A nanobody against a PAS fold-containing protein

The target was a PAS fold-containing protein from Devosia enhydra, possibly a single domain of it: MSMSSVAAFETLRIVDLPVPACVAAHRIIRACNVEFAGLFGHDRETLSGMSFKALYPDLEDFVAIGRRWRRGMAAGLVYSDERIMQDREGRRFWARMDGRALGGEDPLALALYICQPTGRPVPSSGLTPRQAQILTLVAAGRSSPDIARELGLSPRTVEAHRARLMRAAGVANSAALIAWFERMGG

The starting binder was this nanobody, numbered sequentially along the chain: DVQLVESGGGLVQPGGSLRLSCAASGDISSFLLIGWYRQAPGKQRELVATIILGHFIYYADSVKGRFTISRDNAKNTVYLQMNSLRPEDTAVYYCNAIVASASGRMQEYWGQGTLVTVSS

Backbone model:
Amino acid sequence: MSMSSVAAFETLRIVDLPVPACVAAHRIIRACNVEFAGLFGHDRETLSGMSFKALYPDLEDFVAIGRRWRRGMAAGLVYSDERIMQDREGRRFWARMDGRALGGEDPLALALYICQPTGRPVPSSGLTPRQAQILTLVAAGRSSPDIARELGLSPRTVEAHRARLMRAAGVANSAALIAWFERMGG
Amino acid sequence: DVQLVESGGGLVQPGGSLRLSCAASGDISSFLLIGWYRQAPGKQRELVATIILGHFIYYADSVKGRFTISRDNAKNTVYLQMNSLRPEDTAVYYCNAIVASASGRMQEYWGQGTLVTVSS
Repeated sequence: MSMSSVAAFETLRIVDLPVPACVAAHRIIRACNVEFAGLFGHDRETLSGMSFKALYPDLEDFVAIGRRWRRGMAAGLVYSDERIMQDREGRRFWARMDGRALGGEDPLALALYICQPTGRPVPSSGLTPRQAQILTLVAAGRSSPDIARELGLSPRTVEAHRARLMRAAGVANSAALIAWFERMGG
Repeated sequence: DVQLVESGGGLVQPGGSLRLSCAASGDISSFLLIGWYRQAPGKQRELVATIILGHFIYYADSVKGRFTISRDNAKNTVYLQMNSLRPEDTAVYYCNAIVASASGRMQEYWGQGTLVTVSS
């Protein structure tokens, strides 16, 4: 019964929200405002019906993020992370997403999302998708053992990635890496 | 910050009715959602009813047809009219709201909860 109202979400006043926002069913966009569509170089009508898959640089990020968000939005919690996203022309940018499930047992069945670009540079030499995931989790305050468990890696592998990230950022320790990441998001 | 204050809980016989109120300190017409969750002893908190984007209303299957959510924008108050109450409706009922901040973040607020007891 809750899912029979998907058409009603297309008439919701999401266009009145002052932030880029969408409603998605099973991560397929059902309604969005012009601000959200504009982040990705689309009209609202063009973006409606698209999968969130189209908004990520690769399939592995789409899958991993979806699993993390299903857990994070359980029990009606607001969940947030930062990730690299991609517009229709392939331009990559950091964005923060906040999301909340709107009902049902599966939090991804219907959810509201807000997306804001953070302004962090995407290095031309490139973070690997794995390095971007690790950096995001480090910035969220997660420990190397926790990151390793989340990503299916050893803690030693996570530490190696952190060391490479610190070298790329020109910083000497993890606290400086976090500070570097926070400064670049201004 | 948004403050949410519930009232209207109490003891009621099966088949009875109660009306819960949630007074909000902010303009509820601008909230992303506002509504009601409940938590029975030993159970996970569950969604009961919510008003989304000021217009769409969702009800959990367990309460559909018996409960009605409504709002009074002038009083910044959301109501839950609970009819045909059953012992399984016994729970602490929480008001919940999500607001979009000026910085583009979702901010979540909860009330203190009000106890509803349906005794057989």

All structures and binding effects described here were predicted by computation, and none was measured in a laboratory.

The first design changed the binder's Ile52 to Leu. This residue lay in CDR2, the second of the nanobody's binding loops, against the target's Phe9 and Leu102. Predicted affinity decreased, and the starting sequence remained the template, the best design so far on which each change was made. The variant could not be placed reliably on the target. Since the two side chains are alike in size and greasiness, the position of the branch probably mattered.

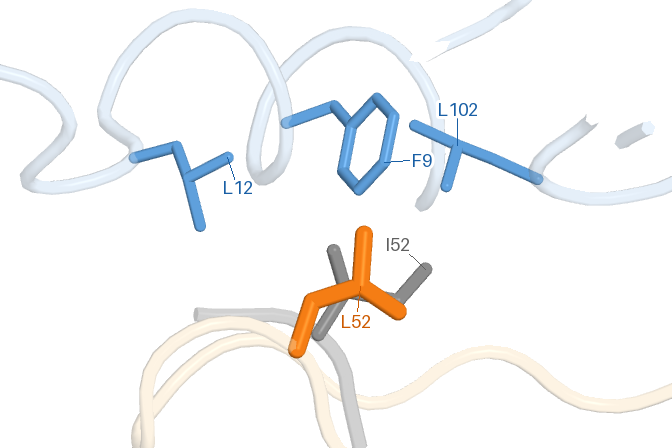
Ile52 to Leu, with the old side chain in gray, the new one in orange and the target's Phe9, Leu12 and Leu102 in blue. The close-ups each come from a single predicted structure, whose polar contacts are dashed; a bond that most other predictions lack is treated as absent in the text.

Also in CDR2, Phe56 was changed to Trp. The phenyl ring had rested on Ser5, Ala8 and Phe9 near the target's amino terminus. The modelled interface was about as good as before, and the template kept Phe56. The tryptophan only grazed the target's Val6 and Val23, while the binder's Leu33 gained a contact with target Leu102, which may have offset the lost packing.

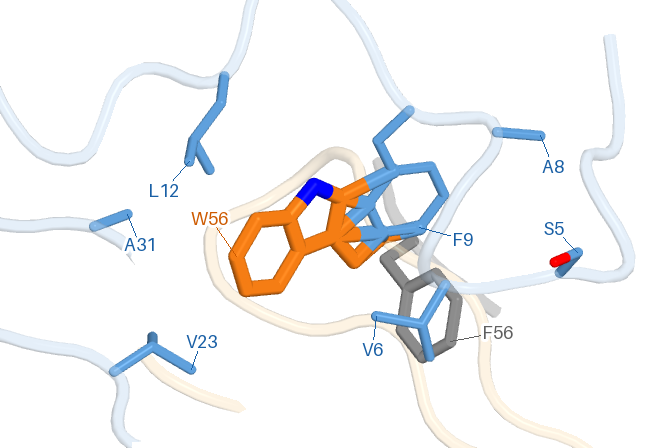
Phe56 to Trp, shown with target residues including Ser5, Val6, Ala8, Phe9 and Val23.

In CDR3, Met106 was changed to Leu. The methionine lay among the target's Val78, Asp98, Gly99, Leu112, Tyr113 and Ile114, mostly strand residues, and its backbone formed a hydrogen bond to Asp98. By the model, this design was far less likely to bind, and it was set aside. No dependable arrangement of the complex emerged. A flexible, unbranched methionine can plausibly follow this surface in a way that the shorter, forked leucine cannot.

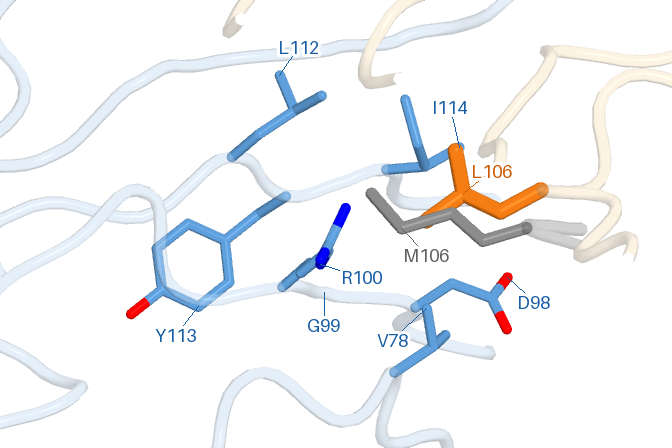
Met106 to Leu among the target's Val78, Asp98, Gly99, Arg100, Leu112, Tyr113 and Ile114.

The next design changed the binder's Gly104 to Pro, where CDR3 brushed the target's Val19, Asp98, Ile114 and Gln116. Predicted affinity decreased sharply, so the glycine stayed. The variant's position on the target was uncertain. Proline adds bulk and restricts the backbone, and either could disturb a loop that relies on the smallness and freedom of glycine.

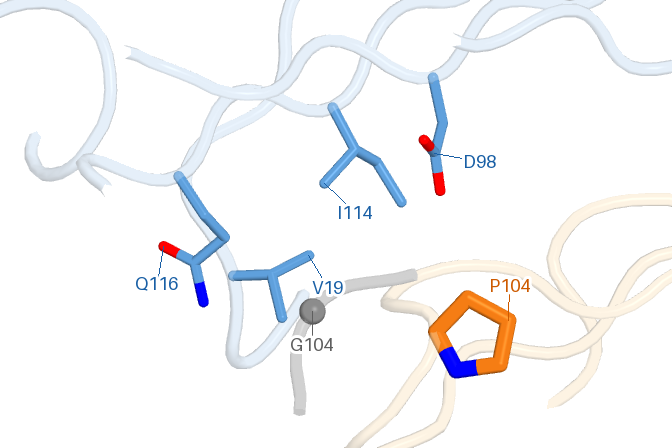
Gly104 to Pro, laid onto the template's pose beside the target's Val19, Asp98, Ile114 and Gln116.

Leu32 in CDR1, which sat against the target's Leu17 and Leu112, was changed to Glu. The modelled interface deteriorated severely, and the change was dropped. There was no trustworthy complex to inspect, but placing a carboxylate between leucines would be expected to strip it of water without offering a polar partner in return.

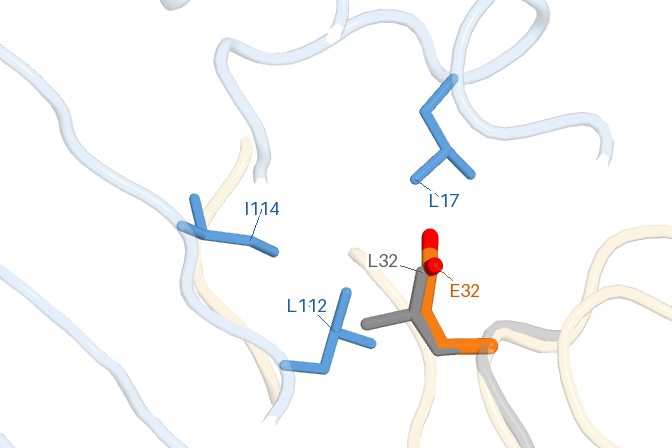
Leu32 to Glu, laid onto the template's pose beside the target's Leu17, Leu112 and Ile114.

The binder's Ala100 was then changed to Val. From CDR3, its methyl group only just reached the target's Val19 and Ile114. Predicted affinity increased, and this design became the template. The valine settled against Val19, and the binder's His55 gained a contact with target Phe9, although binder Glu108 lost its hydrogen bond to the backbone of target Val78 and its salt bridge to target Arg100. The larger hydrophobic group probably filled space that alanine had left empty.

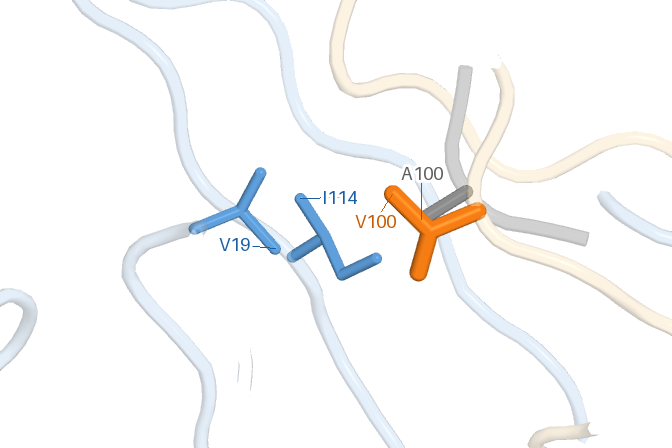
Ala100 to Val beside the target's Val19 and Ile114.

On this template, Met106 was changed to Phe, at the CDR3 site bounded by the target's Val78, Asp98, Gly99 and Leu112 through Ile114. The result was much less likely to bind, by the model, and methionine was retained. As with leucine, no convincing placement was found. Hydrophobic character alone seemed insufficient here, with a rigid ring no better able than a branched chain to mimic the slender methionine.

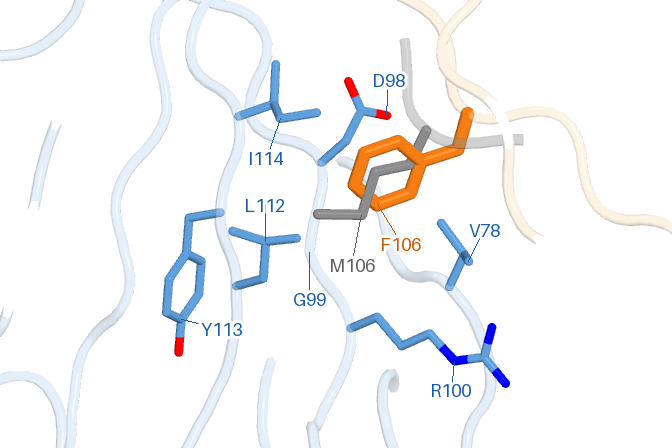
Met106 to Phe among the target's Val78, Asp98, Gly99, Arg100, Leu112, Tyr113 and Ile114.

In CDR2, Tyr58 was changed to Ile. The tyrosine had leaned on Gly103 in a target loop and formed a hydrogen bond to the backbone of the target's Gly104. The modelled interface improved, and Ile58 joined Val100 in the template. The isoleucine engaged target Leu102 instead. Nearby, binder Leu53 gained contact with target Leu17, and binder Phe56 with target Ala8 and Leu12, while binder His55 left target Phe9. Better hydrophobic packing across CDR2 apparently outweighed the lost hydrogen bond.

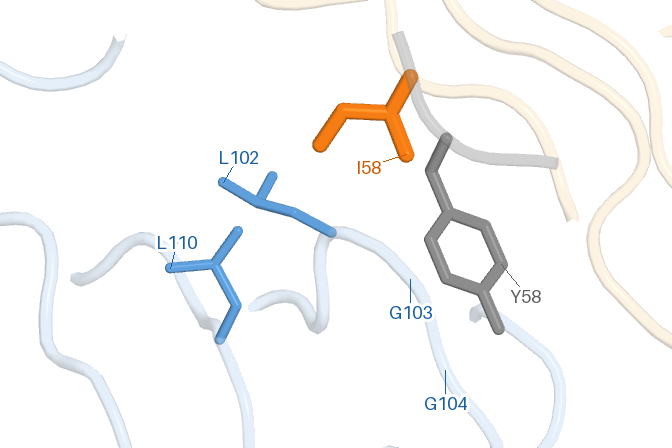
Tyr58 to Ile beside the target's Leu102, Gly103, Gly104 and Leu110.

Leu33 in CDR1, which lay against the target's Arg100, was changed to Gly. Predicted affinity decreased greatly, and the template was unchanged. Glycine made no lasting contact with the target. In the binder's framework, Tyr37 also came away from target Ala75 and Gly76, and Arg45 lost its hydrogen bond to the Ala75 backbone. These wider losses suggested that the leucine helped set how the nanobody sat on the target.

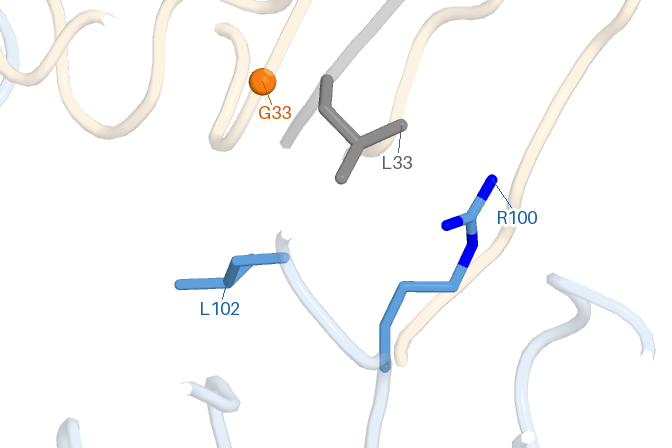
Leu33 to Gly beside the target's Arg100 and Leu102.

Another design changed the same Leu33 to Gln, putting a polar side chain where the leucine had met target Arg100. The modelled interface deteriorated markedly, and the change was not kept. Glutamine formed a hydrogen bond to Arg100, but binder Tyr37 shifted from target Ala75 and Gly76 to Leu77, and binder Arg45 again lost its bond to Ala75. The new hydrogen bond seemed a poor substitute for the nonpolar fit of leucine.

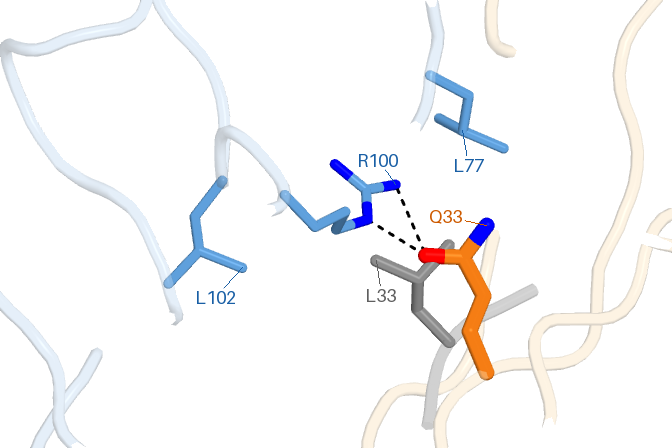
Leu33 to Gln with the target's Leu77, Arg100 and Leu102.

Glu108 in CDR3 was next changed to Met. In this template, the glutamate lay along the target's Leu77 and Val78 and formed a hydrogen bond to the Val78 backbone. By the model, the variant was far less likely to bind, so Glu108 stayed. Its contacts could not be assigned with confidence. Methionine cannot reproduce the hydrogen bonding of a carboxylate, and it also removes a negative charge near target Arg100, either of which may have contributed.

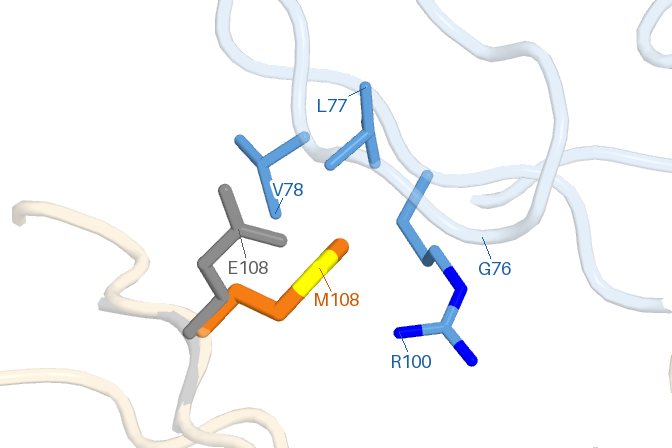
Glu108 to Met, laid onto the template's pose beside the target's Gly76, Leu77, Val78 and Arg100.

Back in CDR1, Leu33 was changed to Phe, enlarging the side chain that touched target Arg100. A large decrease in predicted affinity followed, and leucine was retained. The ring reached the target's Arg100, Leu102 and Leu112, and binder Glu108 regained its salt bridge to Arg100. However, the binder's Tyr37, Ile52 and Met106 lost contact with target Ala75, Leu102 and Arg100, respectively. The ring may have made its own contacts at the expense of its neighbors.

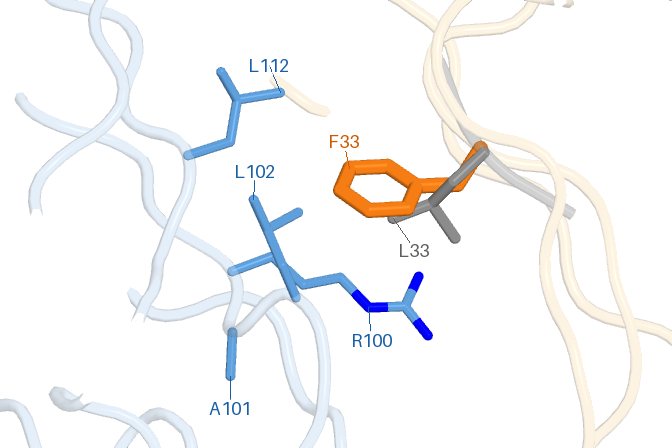
Leu33 to Phe with the target's Arg100, Ala101, Leu102 and Leu112.

The binder's Gly104, in light contact with target Val19, Asp98, Ile114 and Gln116, was changed to Ile. The modelled interface deteriorated greatly, and the design was discarded. It had no well-defined position on the target. Taken with the proline result, this suggested that this part of CDR3 either lacked room for a side chain or needed a backbone shape that glycine adopts most easily.

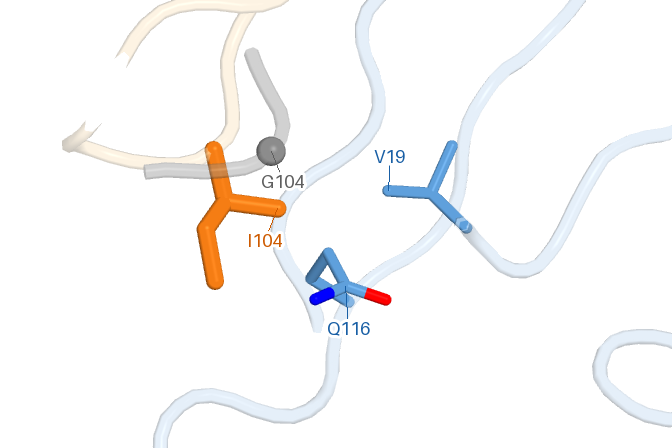
Gly104 to Ile beside the target's Val19 and Gln116.

Ile58 in CDR2, which rested on target Leu102, was changed to Lys. This design was less likely to bind, by the model, and the template kept isoleucine. The lysine lay against target Gly103, as tyrosine had, while binder Leu33 picked up a contact with Leu102. A long, charged side chain was probably a poorer partner for that leucine than a compact hydrophobic one.

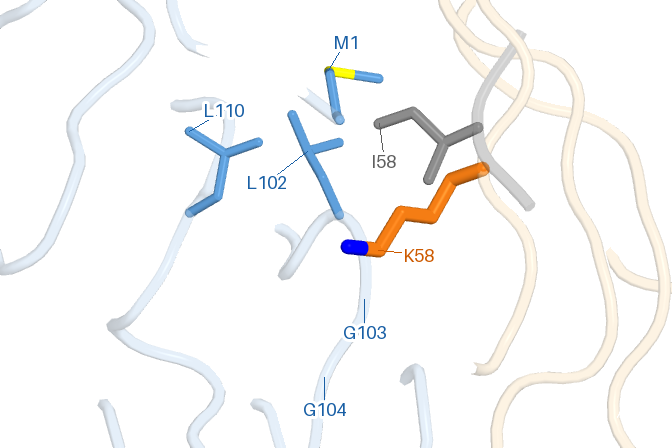
Ile58 to Lys with the target's Met1, Leu102, Gly103, Gly104 and Leu110.

In CDR3, Val100 was changed to Ile, lengthening the side chain that met target Val19. The modelled interface improved, and this design, carrying Ile58 and Ile100, became the template. Isoleucine touched the same Val19, so the contacts did not by themselves explain the gain. Its extra carbon may have covered that hydrophobic patch more fully.

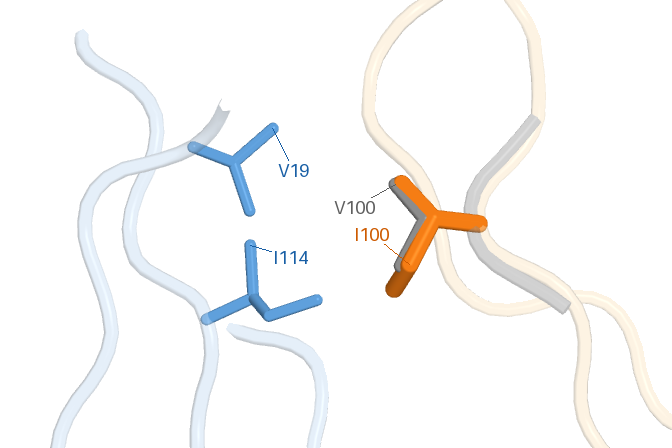
Val100 to Ile beside the target's Val19 and Ile114.

The binder's Ile58, still against target Leu102, was then changed to Trp. Predicted affinity decreased steeply, and the change was rejected. Tryptophan lay on target Gly103 instead. Binder Ile100 gained a contact with target Pro18, but the binder's Tyr37 and Arg45 lost their hold on target Ala75, and its Ile52 parted from target Leu12. Like tyrosine and lysine, tryptophan seemed to reach past Leu102, and its bulk may also have shifted the nanobody.

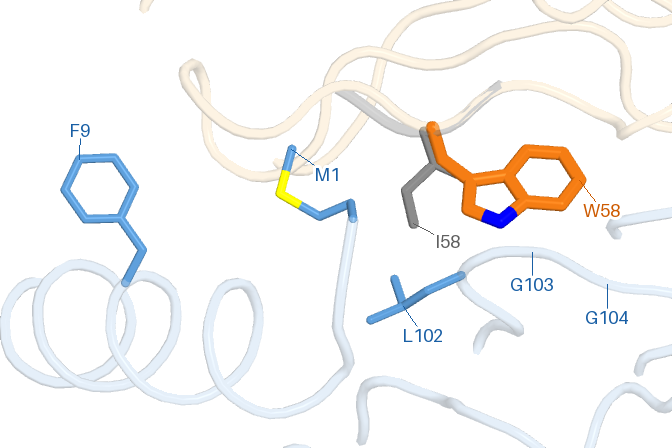
Ile58 to Trp with the target's Met1, Phe9, Leu102, Gly103 and Gly104.

His55 in CDR2, which now lay against the target's Arg13, was changed to Asp. Predicted affinity was essentially unchanged, and histidine stayed in the template. Despite its opposite charge, the aspartate formed no persistent contact with Arg13 or any other target residue, while binder Ile100 gained one with target Pro18. The histidine's contact probably contributed little.

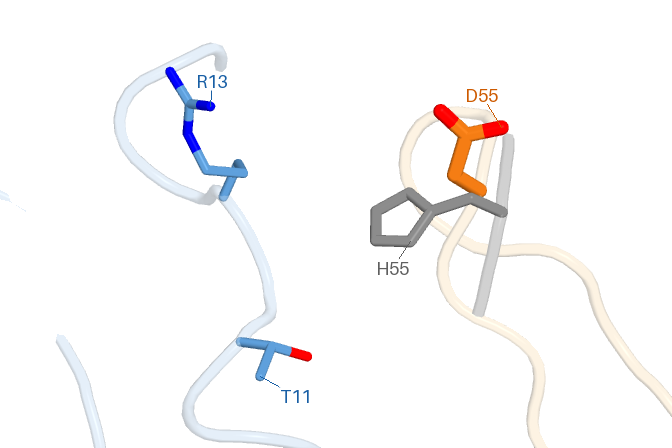
His55 to Asp beside the target's Thr11 and Arg13.

Leu33, the CDR1 neighbor of target Arg100, was changed to Pro. By the model, binding became far less likely, and the template stood. Proline still touched Arg100, but binder Ile52 lost contact with target Leu12, and binder Glu108 lost its hydrogen bond to the backbone of target Val78. Every replacement tried at position 33 cost contacts elsewhere, consistent with leucine supporting the surrounding interface.

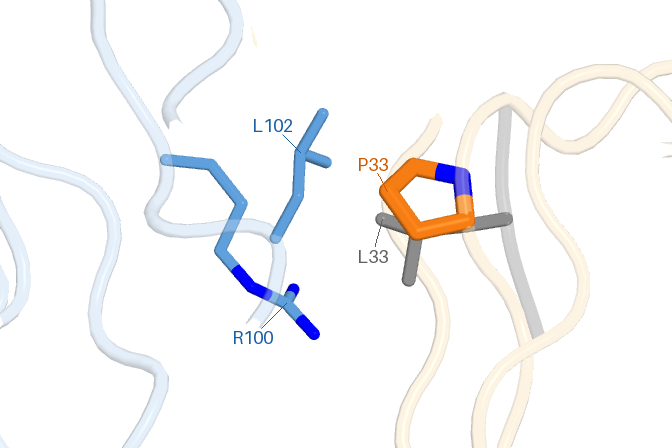
Leu33 to Pro beside the target's Arg100 and Leu102.

The best design overall differed from the start by Tyr58 to Ile and Ala100 to Ile, the latter reached through valine. Its interface was modelled with confidence, and its predicted affinity was far higher than that of the starting nanobody.

Its sequence was: DVQLVESGGGLVQPGGSLRLSCAASGDISSFLLIGWYRQAPGKQRELVATIILGHFIIYADSVKGRFTISRDNAKNTVYLQMNSLRPEDTAVYYCNAIVISASGRMQEYWGQGTLVTVSS

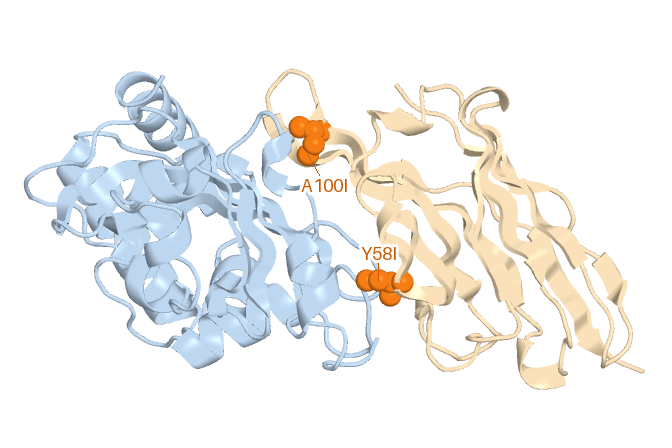
The whole final complex, with the target in pale blue, the binder in pale orange and the changed side chains, Ile58 and Ile100, as orange spheres.

Against this target, the predictions favored hydrophobic side chains of closely matched shape. In CDR3, they favored a flexible methionine at position 106, lying across the target's strands around Asp98 and Leu112, and an isoleucine at position 100 on target Val19. In CDR1, they favored leucine at position 32 against target Leu17 and Leu112, and leucine at position 33 against target Arg100. In CDR2, isoleucines at positions 52 and 58 met target Leu102, while the binder's Leu53 and Phe56 covered the target's amino-terminal segment.

Polar contacts accompanied this packing. Glutamate was preferred to methionine at binder position 108, beside the backbone of target Val78. The binder's Tyr37 and Asn96 formed hydrogen bonds to target Arg100, its Arg45 bonded to the backbone of target Ala75, and its Arg105 made a salt bridge with target Asp98, although none of these was tested by a change. Binder positions 55 and 56 each tolerated the replacement tried, without gain.

The predictions argued against giving the binder a negative charge at position 32, leucine at 52, a long or bulky side chain at 58, or a branched or aromatic one at 106, and against replacing its Leu33 or Gly104. Added bulk was favored where a small side chain fell just short of a hydrophobic patch, and disfavored where it came at the cost of contacts across the rest of the interface.